Side-chain swaps in a minibinder against a FAS1 domain-containing protein

The target is a FAS1 domain-containing protein from the cyanobacterial order Oscillatoriales, and the sequence used may be just one domain of it. The site is a broad surface of helices, strands and loops, with many nonpolar side chains and some polar and charged ones.

Target sequence: MTDTLKQPDRPLTIFAPTNQAFQKNPVSAQLLQPQNKEKLARVLKYHTIASLVTPEDVDRGTIKTVEGSTVKISVTPEGVVINDKIKTVKPSIEASNGVIVRIDNLLLPPDFGNW

Starting minibinder, 94 residues: SEEYEKYYFEEISDEELRKGLQELKPQFIRAIFGEPDNLKMAEIVVDTLLDIIRDYLLEQAKDPNVDMIIKDPDGNPVFRVKDGRIYRIRPKNQ

A model of the two together, with the target as the first chain:
């Protein structure tokens, strides 16, 4: 409860691929086709973290997304890495205030290939 | 004597929440895409994201123990979910 009250100002975190990363990724072009609207919504839910991140989530190194699947968060000497592969980019420091976190590639839910 | 004494809170309906979120669309497009080369693509992505946020807030409002503040991409408080209700947050001088 106390930790929840310490974070009332950060209701959602959105991992946002850079414009270049989003537009160049062929999966992004596929998702934007009209027949894939529901798939786009699910992928965007996977880019979204609920505002109520607990200390247990941080200690575990995983955070549940709005999609329901988790992302793995690793702090390295080089910065923050998501799912062992996707790195935060500038201006990630400003986004660490809780709204927009820039990343260098598209996040895909674990079962994306089975859709 | 809360940190939000300089704001007032107006309870809003589900439809007013949808409209309020849609008012934030230019801010979300700017925050996510900057100046997009393909505005139609940016609008599709942001419209979808705003629907996700709306659905999330409506689900959170079903829990009477939830008290949370929603900020826009510029960090300004814009909505509150408290006691099973959703409020629009506005500065008292605006």
């Amino acid at each position: 409860m106390t930790d929840t009250l310490k974070q009332p100002d950060r209701p959602l975190t959105i991992f946002a691929p850079t414009n270049q990363a989003f537009q160049k990724n062929p999966v992004s072009a596929q998702l934007l086709q009209p027949q894939n609207k529901e798939k786009l919504a699910r992928v965007l839910k996977y880019h979204t973290i609920a505002s109520l991140v607990t200390p247990e989530d941080v200690d575990r190194g995983t955070i549940k997304t709005v999609e329901g699947s988790t992302v793995k968060i690793s702090v390295t000497p080089e910065g923050v890495v998501i799912n062992d592969k996707i790195k935060t980019v500038k201006p990630s420091i400003e986004a660490s205030n809780g709204v927009i976190v820039r990343i260098d590639n598209l996040l895909l839910p674990p079962d994306f290939g089975n859709w | 004597s809360e940190e939000y004494e300089k704001y007032y809170f107006e309870e809003i309906s589900d439809e007013e929440l949808r409209k309020g979120l849609q008012e934030l669309k230019p801010q979300f497009i700017r925050a996510i895409f900057g100046e997009p080369d393909n505005l139609k693509m940016a609008e599709i992505v942001v419209d979808t994201l705003l629907d996700i946020i709306r659905d999330y807030l409506l689900e959170q409002a079903k829990d009477p123990n939830v008290d949370m503040i929603i900020k826009d991409p510029d960090g300004n408080p814009v909505f509150r979910v408290k006691d099973g209700r959703i409020y629009r947050i506005r500065p008292k001088n605006q």

All structures and binding outcomes here are computer predictions, not measurements. Each mutant is made from, and compared with, the best design so far, called the parent sequence. Swapped residues always belong to the binder.

Problem 1. Where does the Tyr56 to Arg mutant stand relative to the parent sequence in predicted binding? Solution. Far behind it. Tyr56, in the binder's third helix, rests against the target's Leu12 and Ala50. With arginine there, no reliable bound structure emerges, so there are no new contacts to inspect. A plausible reason is that this nonpolar patch offers nothing to compensate a charge drawn out of water.

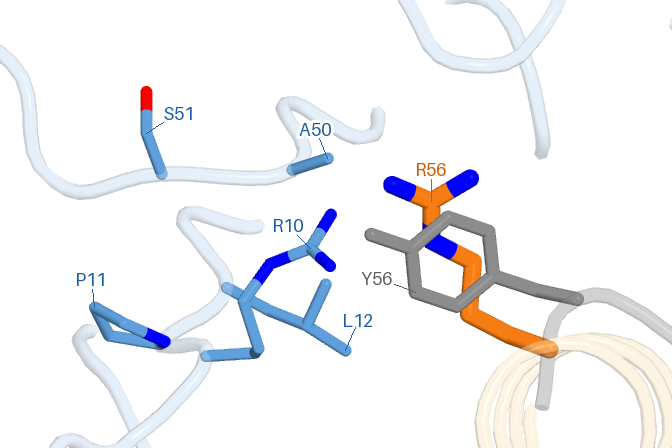
Tyr56 to Arg, with the old side chain in gray, the new one in orange, and target residues including Leu12 and Ala50 in blue. In every panel, a dashed line is a polar contact in that particular model; some don't hold up in repeat predictions, and the text doesn't count them.

Problem 2. Does Met41 to Gln weaken or strengthen the binder's modelled grip? Solution. It strengthens it, and this mutant becomes the parent sequence. Met41, in the third helix, lies against the target's Phe22, Gln23 and Leu32, whereas glutamine keeps only the Leu32 contact. A polar side chain of similar length may suit a partly exposed position, but the contacts alone do not explain the gain.

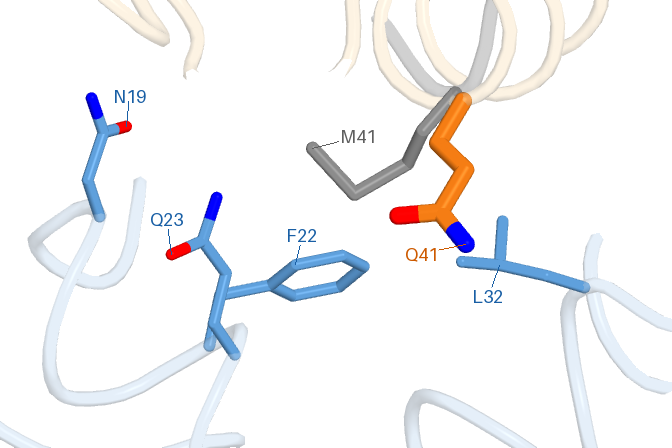
Met41 to Gln, with target residues Asn19, Phe22, Gln23 and Leu32.

Problem 3. If Asp37 to Leu and Thr48 to Tyr are made together, is the predicted result a stronger or weaker binder? Solution. Much weaker. In the parent sequence, the loop residue Asp37 grazes the target's Gln23, while the binder's Thr48, in the third helix, fits against the target's Leu40, Ala41 and Leu44. The mutant cannot be placed on the target with confidence. Tyrosine may be too bulky where two helices meet, although this pair cannot show which swap is responsible.

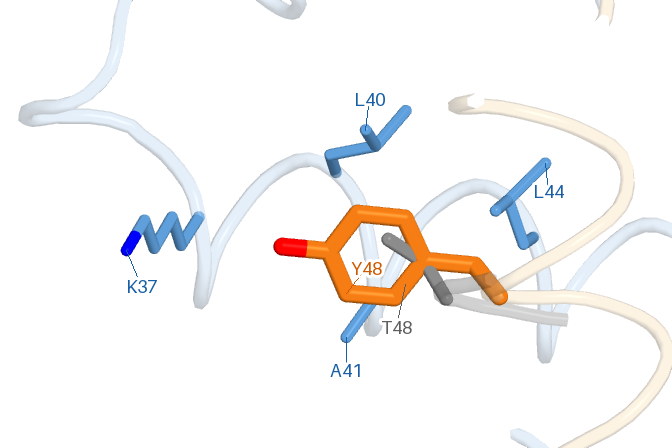
Thr48 to Tyr, with target residues Lys37, Leu40, Ala41 and Leu44.

Problem 4. Is predicted binding preserved in the mutant carrying Glu35 to Gln and Ile52 to Tyr? Solution. No, it is greatly reduced. Glu35 sits in a loop and only brushes the target's Asn19. Ile52, in the third helix, nestles among the target's Ala41, Leu44 and Lys45. No convincing complex is found after the swaps. Forcing a large ring into that snug space is a likely difficulty, but the lost charge at position 35 may contribute too.

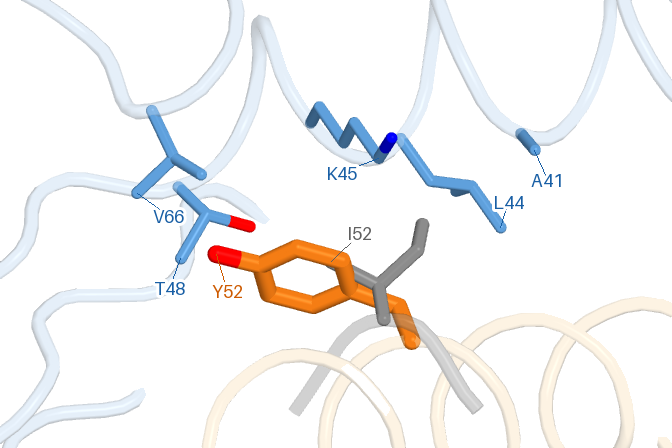
Ile52 to Tyr, with target residues Ala41, Leu44, Lys45, Thr48 and Val66.

Problem 5. Is Ala31 to Val tolerated without loss of computed affinity? Solution. No, affinity is predicted to fall. Ala31, in the second helix, makes a backbone hydrogen bond to the target's Arg102. Valine keeps that bond and adds contact with the target's Ile100, so the loss is not obvious from the contacts. Valine branches close to the backbone and favors helices less than alanine does, which may cost more than the added contact returns.

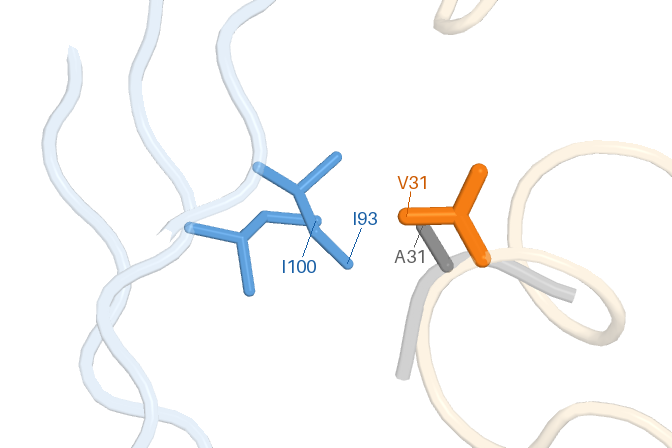
Ala31 to Val, with target residues Ile93 and Ile100.

Problem 6. Where does a mutant with Ala31 to Glu and Thr48 to Tyr stand in predicted binding? Solution. Far behind the parent sequence. Before the swaps, Ala31 bonds through its backbone to the target's Arg102, and the binder's Thr48 meets the target's Leu40, Ala41 and Leu44. Afterward there is no dependable bound arrangement. Both mutants containing Tyr48 fare very badly, which casts suspicion on that ring, though neither tests it alone.

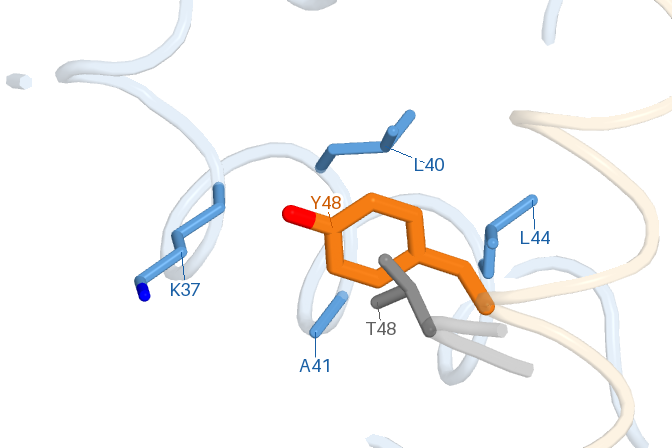
Thr48 to Tyr, shown beside the target's Lys37, Leu40, Ala41 and Leu44.

Problem 7. Does Ile32 to Gln weaken or strengthen the expected grip on the target? Solution. It weakens it sharply. Ile32, in the second helix, touches the target's Ala16 and makes a backbone hydrogen bond to its Arg102. Glutamine retains both and adds a hydrogen bond to the backbone of the target's Pro17, while the binder shifts position. The new bond apparently does not repay the cost of putting an amide where a hydrophobic side chain covers the target's strands.

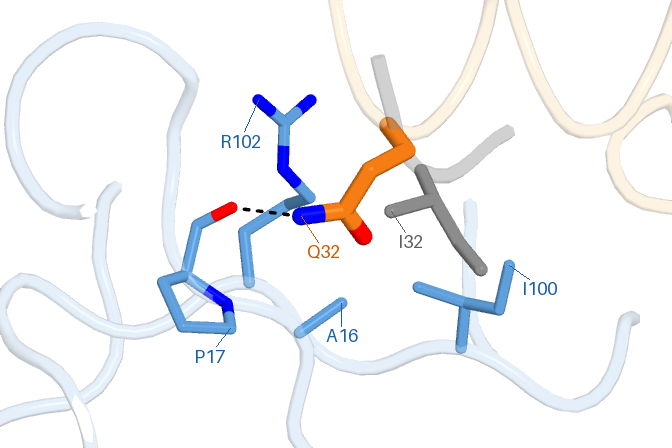
Ile32 to Gln, with target residues Ala16, Pro17, Ile100 and Arg102.

Problem 8. With Phe33 to Leu and Pro36 to Thr, is the binder predicted to be stronger or weaker? Solution. Far weaker. Phe33, in the second helix, lies on the target's Asn19 and Phe22 and bonds to Asn19 through its backbone. Leucine merely skims the target's Asn19 and Arg102. The loop residue Pro36 has no lasting contact, and threonine there hardly reaches Asn19. Losing the aromatic ring probably matters, but removing proline could also loosen the loop, and the two effects cannot be separated.

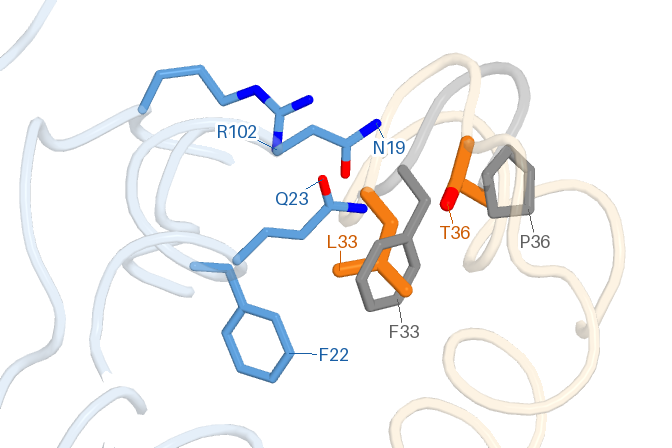
Phe33 to Leu and Pro36 to Thr, with target residues Asn19, Phe22, Gln23 and Arg102.

Problem 9. Is modelled binding preserved in the Tyr56 to Gln mutant? Solution. It is preserved and improved, so Gln56 joins Gln41 in the parent sequence. Glutamine keeps tyrosine's contacts with the target's Leu12 and Ala50 and also reaches its Val66. The binder resettles, bringing its second strand to the target's Ser96, which Ile70 touches and Lys71 engages in a backbone-to-backbone hydrogen bond. Position 56 evidently needs no ring. Taken with the arginine result, this suggests that a slimmer, uncharged side chain suits the patch.

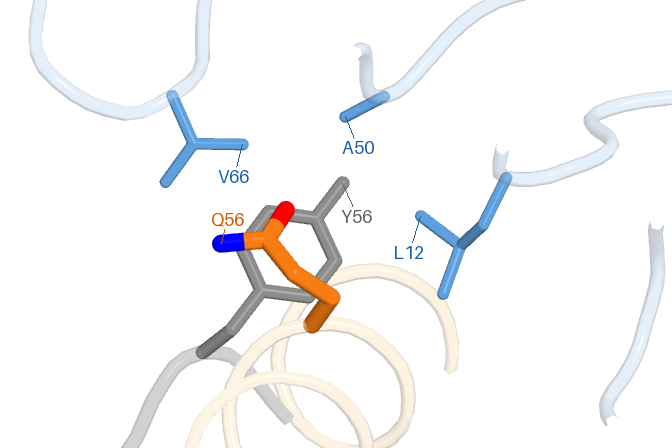
Tyr56 to Gln, with target residues Leu12, Ala50 and Val66.

Problem 10. Is Asp37 to Leu, on its own, tolerated without loss of predicted affinity? Solution. No, the computed affinity drops. Asp37 makes only glancing contact with the target's Asn19 and Gln23. Leucine presses more closely on Gln23, but the binder moves, and its Ile70 and Lys71 lose their hold on the target's Ser96. A greasy side chain may be a poor match for these polar neighbors, and the local contact seems to come at the expense of the wider fit.

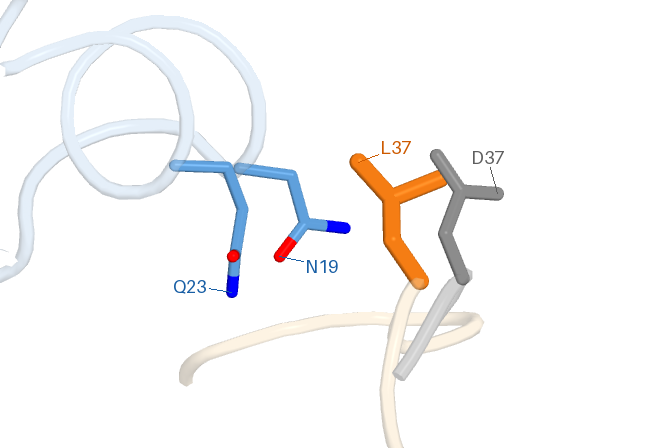
Asp37 to Leu, with target residues Asn19 and Gln23.

Problem 11. Where does the Ile70 to Phe mutant stand in computed binding? Solution. About level with the parent sequence, which is retained. In the second strand, Ile70 leans on the target's Ser96, whereas phenylalanine only grazes the target's Leu12. The binder shifts and loses the backbone bond from Lys71 to Ser96, but its Met68 and Pro73 now meet the target's Arg10 and Ile100, respectively. The gains and losses appear to cancel.

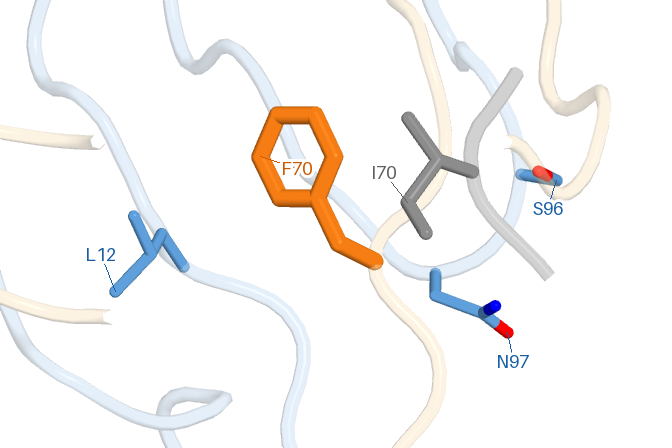
Ile70 to Phe, with target residues Leu12, Ser96 and Asn97.

Problem 12. Does Asp72 to Glu weaken or strengthen the predicted grip? Solution. It weakens it. Asp72, in the loop after the second strand, lightly touches the target's Glu94 and Ala95, while glutamate finds no consistent partner. The binder changes position, and its Ile70 and Lys71 come away from the target's Ser96. Since the charge is unchanged, length is the likelier cause: the shorter aspartate may help shape the loop that positions the strand.

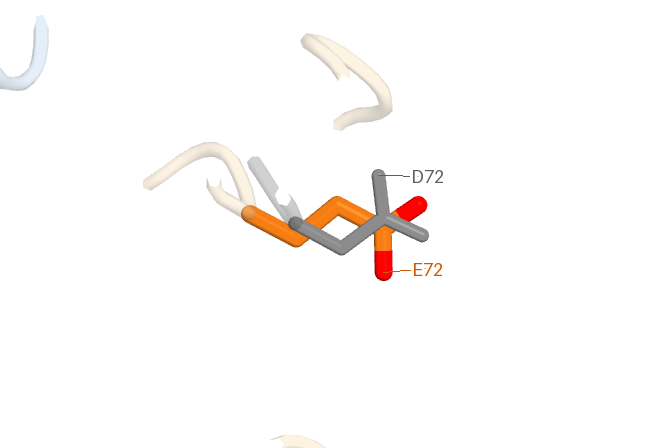
Asp72 to Glu, with no target residue near enough to be drawn.

Problem 13. If Ile53 to Ser is made, is the expected result a stronger or weaker binder? Solution. Weaker. Ile53, in the third helix, covers the target's Leu12 and Ile14, and serine scarcely reaches either. A small hydroxyl-bearing side chain probably leaves a gap over this hydrophobic patch and shields it from water less well.

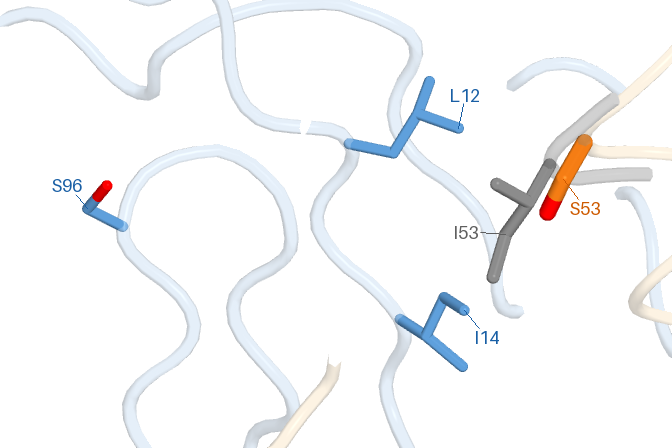
Ile53 to Ser, with target residues Leu12, Ile14 and Ser96.

Problem 14. Is predicted binding preserved with Asp67 to Glu and Met68 to Phe? Solution. Yes, and it improves, so both swaps enter the parent sequence. The loop residue Asp67 has no regular contact, while the longer glutamate just reaches the target's Pro8 and Asp9. In the second strand, Phe68 rests on the target's Asn97, as methionine does. Elsewhere, the binder's Leu57 gains contact with the target's Leu12. The pair may seat this region more snugly, but neither swap can be credited alone.

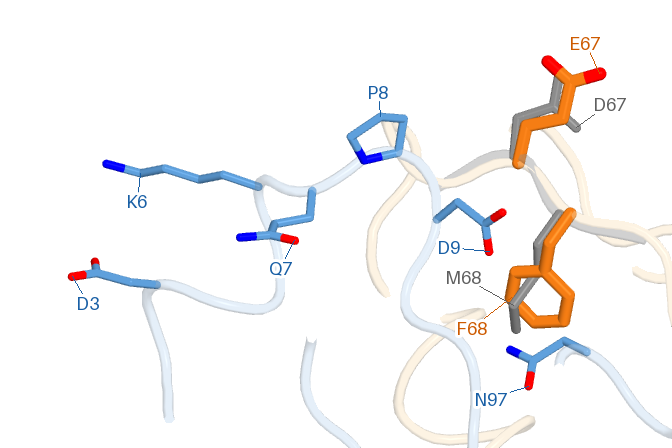
Asp67 to Glu and Met68 to Phe, with target residues including Pro8, Asp9 and Asn97.

Problem 15. Is Glu35 to Gln, by itself, tolerated without loss of modelled affinity? Solution. No, affinity is expected to decline. Either side chain only brushes the target's Asn19, yet the binder shifts. Its Ile32 gains a backbone bond to the target's Arg102, and its Val45 and Phe68 meet the target's Leu44 and Pro11, respectively. Meanwhile, its Phe28 leaves the target's Ala95 and Ile100, and its Ala31 leaves the target's Ile93. Those second-helix losses may outweigh the gains, though why removing the charge causes them is unclear.

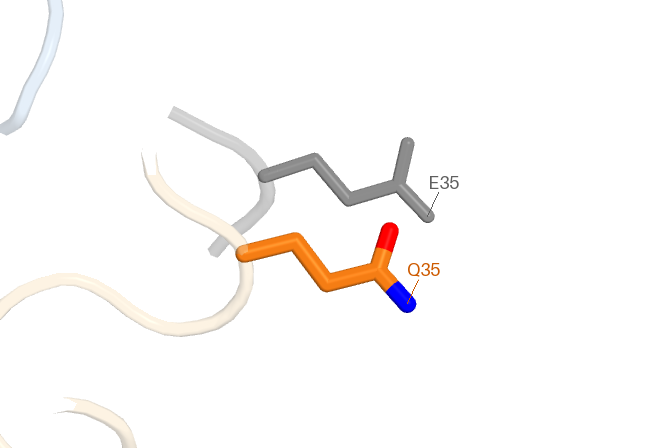
Glu35 to Gln, with no target residue close enough to appear.

Problem 16. Where does the Gly75 to Arg mutant stand in predicted binding? Solution. Roughly level with the parent sequence, so the swap is not kept. Gly75, in a loop, hardly meets the target's Glu94, whereas arginine lies against it and forms a salt bridge. Elsewhere, the binder's Ile44 loses contact with the target's Leu32. Salt bridges open to water often add little, and the lost contact may offset any benefit.

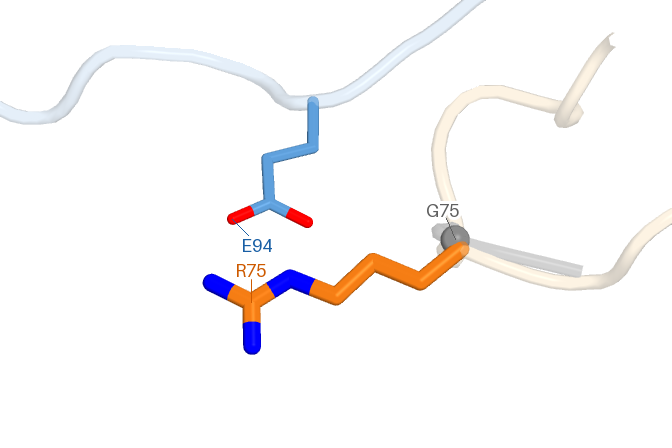
Gly75 to Arg, with target residue Glu94.

The best design overall carries Met41 to Gln, Tyr56 to Gln, Asp67 to Glu and Met68 to Phe. It is predicted to bind far better than the starting design, and its interface is modelled with confidence.

Final sequence: SEEYEKYYFEEISDEELRKGLQELKPQFIRAIFGEPDNLKQAEIVVDTLLDIIRDQLLEQAKDPNVEFIIKDPDGNPVFRVKDGRIYRIRPKNQ

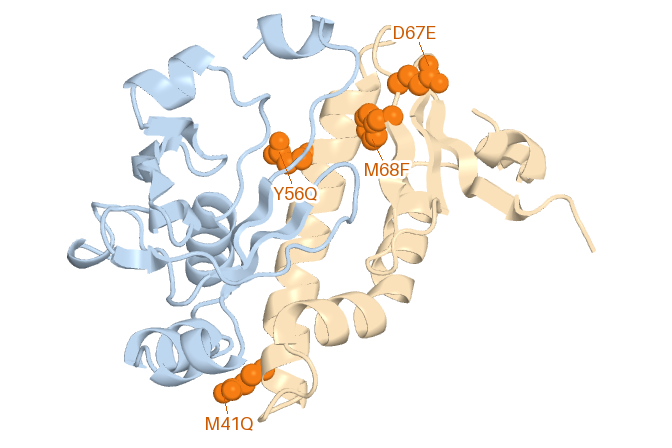
The whole final complex, with the target in pale blue, the binder in pale orange, and side chains that differ from the start as orange spheres.

What does this target want from a binder? The predictions favor a closely fitted, largely hydrophobic face on two helices. In the second helix, Phe28, Ala31, Ile32 and Phe33 cover target residues including Ala16, Phe22, Ile93 and Ile100. Position 31 does better small, position 32 nonpolar, and position 33 probably aromatic. In the third helix, the binder's Thr48, Leu49 and Ile52 gather around the target's Leu44, while Ile53 supplies hydrophobic bulk over the target's Leu12 and Ile14.

Around that core, the predictions favor neutral glutamine at binder positions 41 and 56, the original acidic residues at 35, 37 and 72, and Glu67 together with Phe68. Polar links complete the modelled interface: the binder's Gln60 bonds to the target's Asn97 and Arg10 backbone, and its Lys71 pairs with the target's Glu94 and Ser96 backbone.

The predictions argue against arginine at 56, polar replacements at 32 and 53, and, less certainly because they are tested only in pairs, tyrosine at 48 or 52. An added contact, hydrogen bond or salt bridge does not by itself improve predicted binding, so each swap is best judged by how the whole binder sits afterward.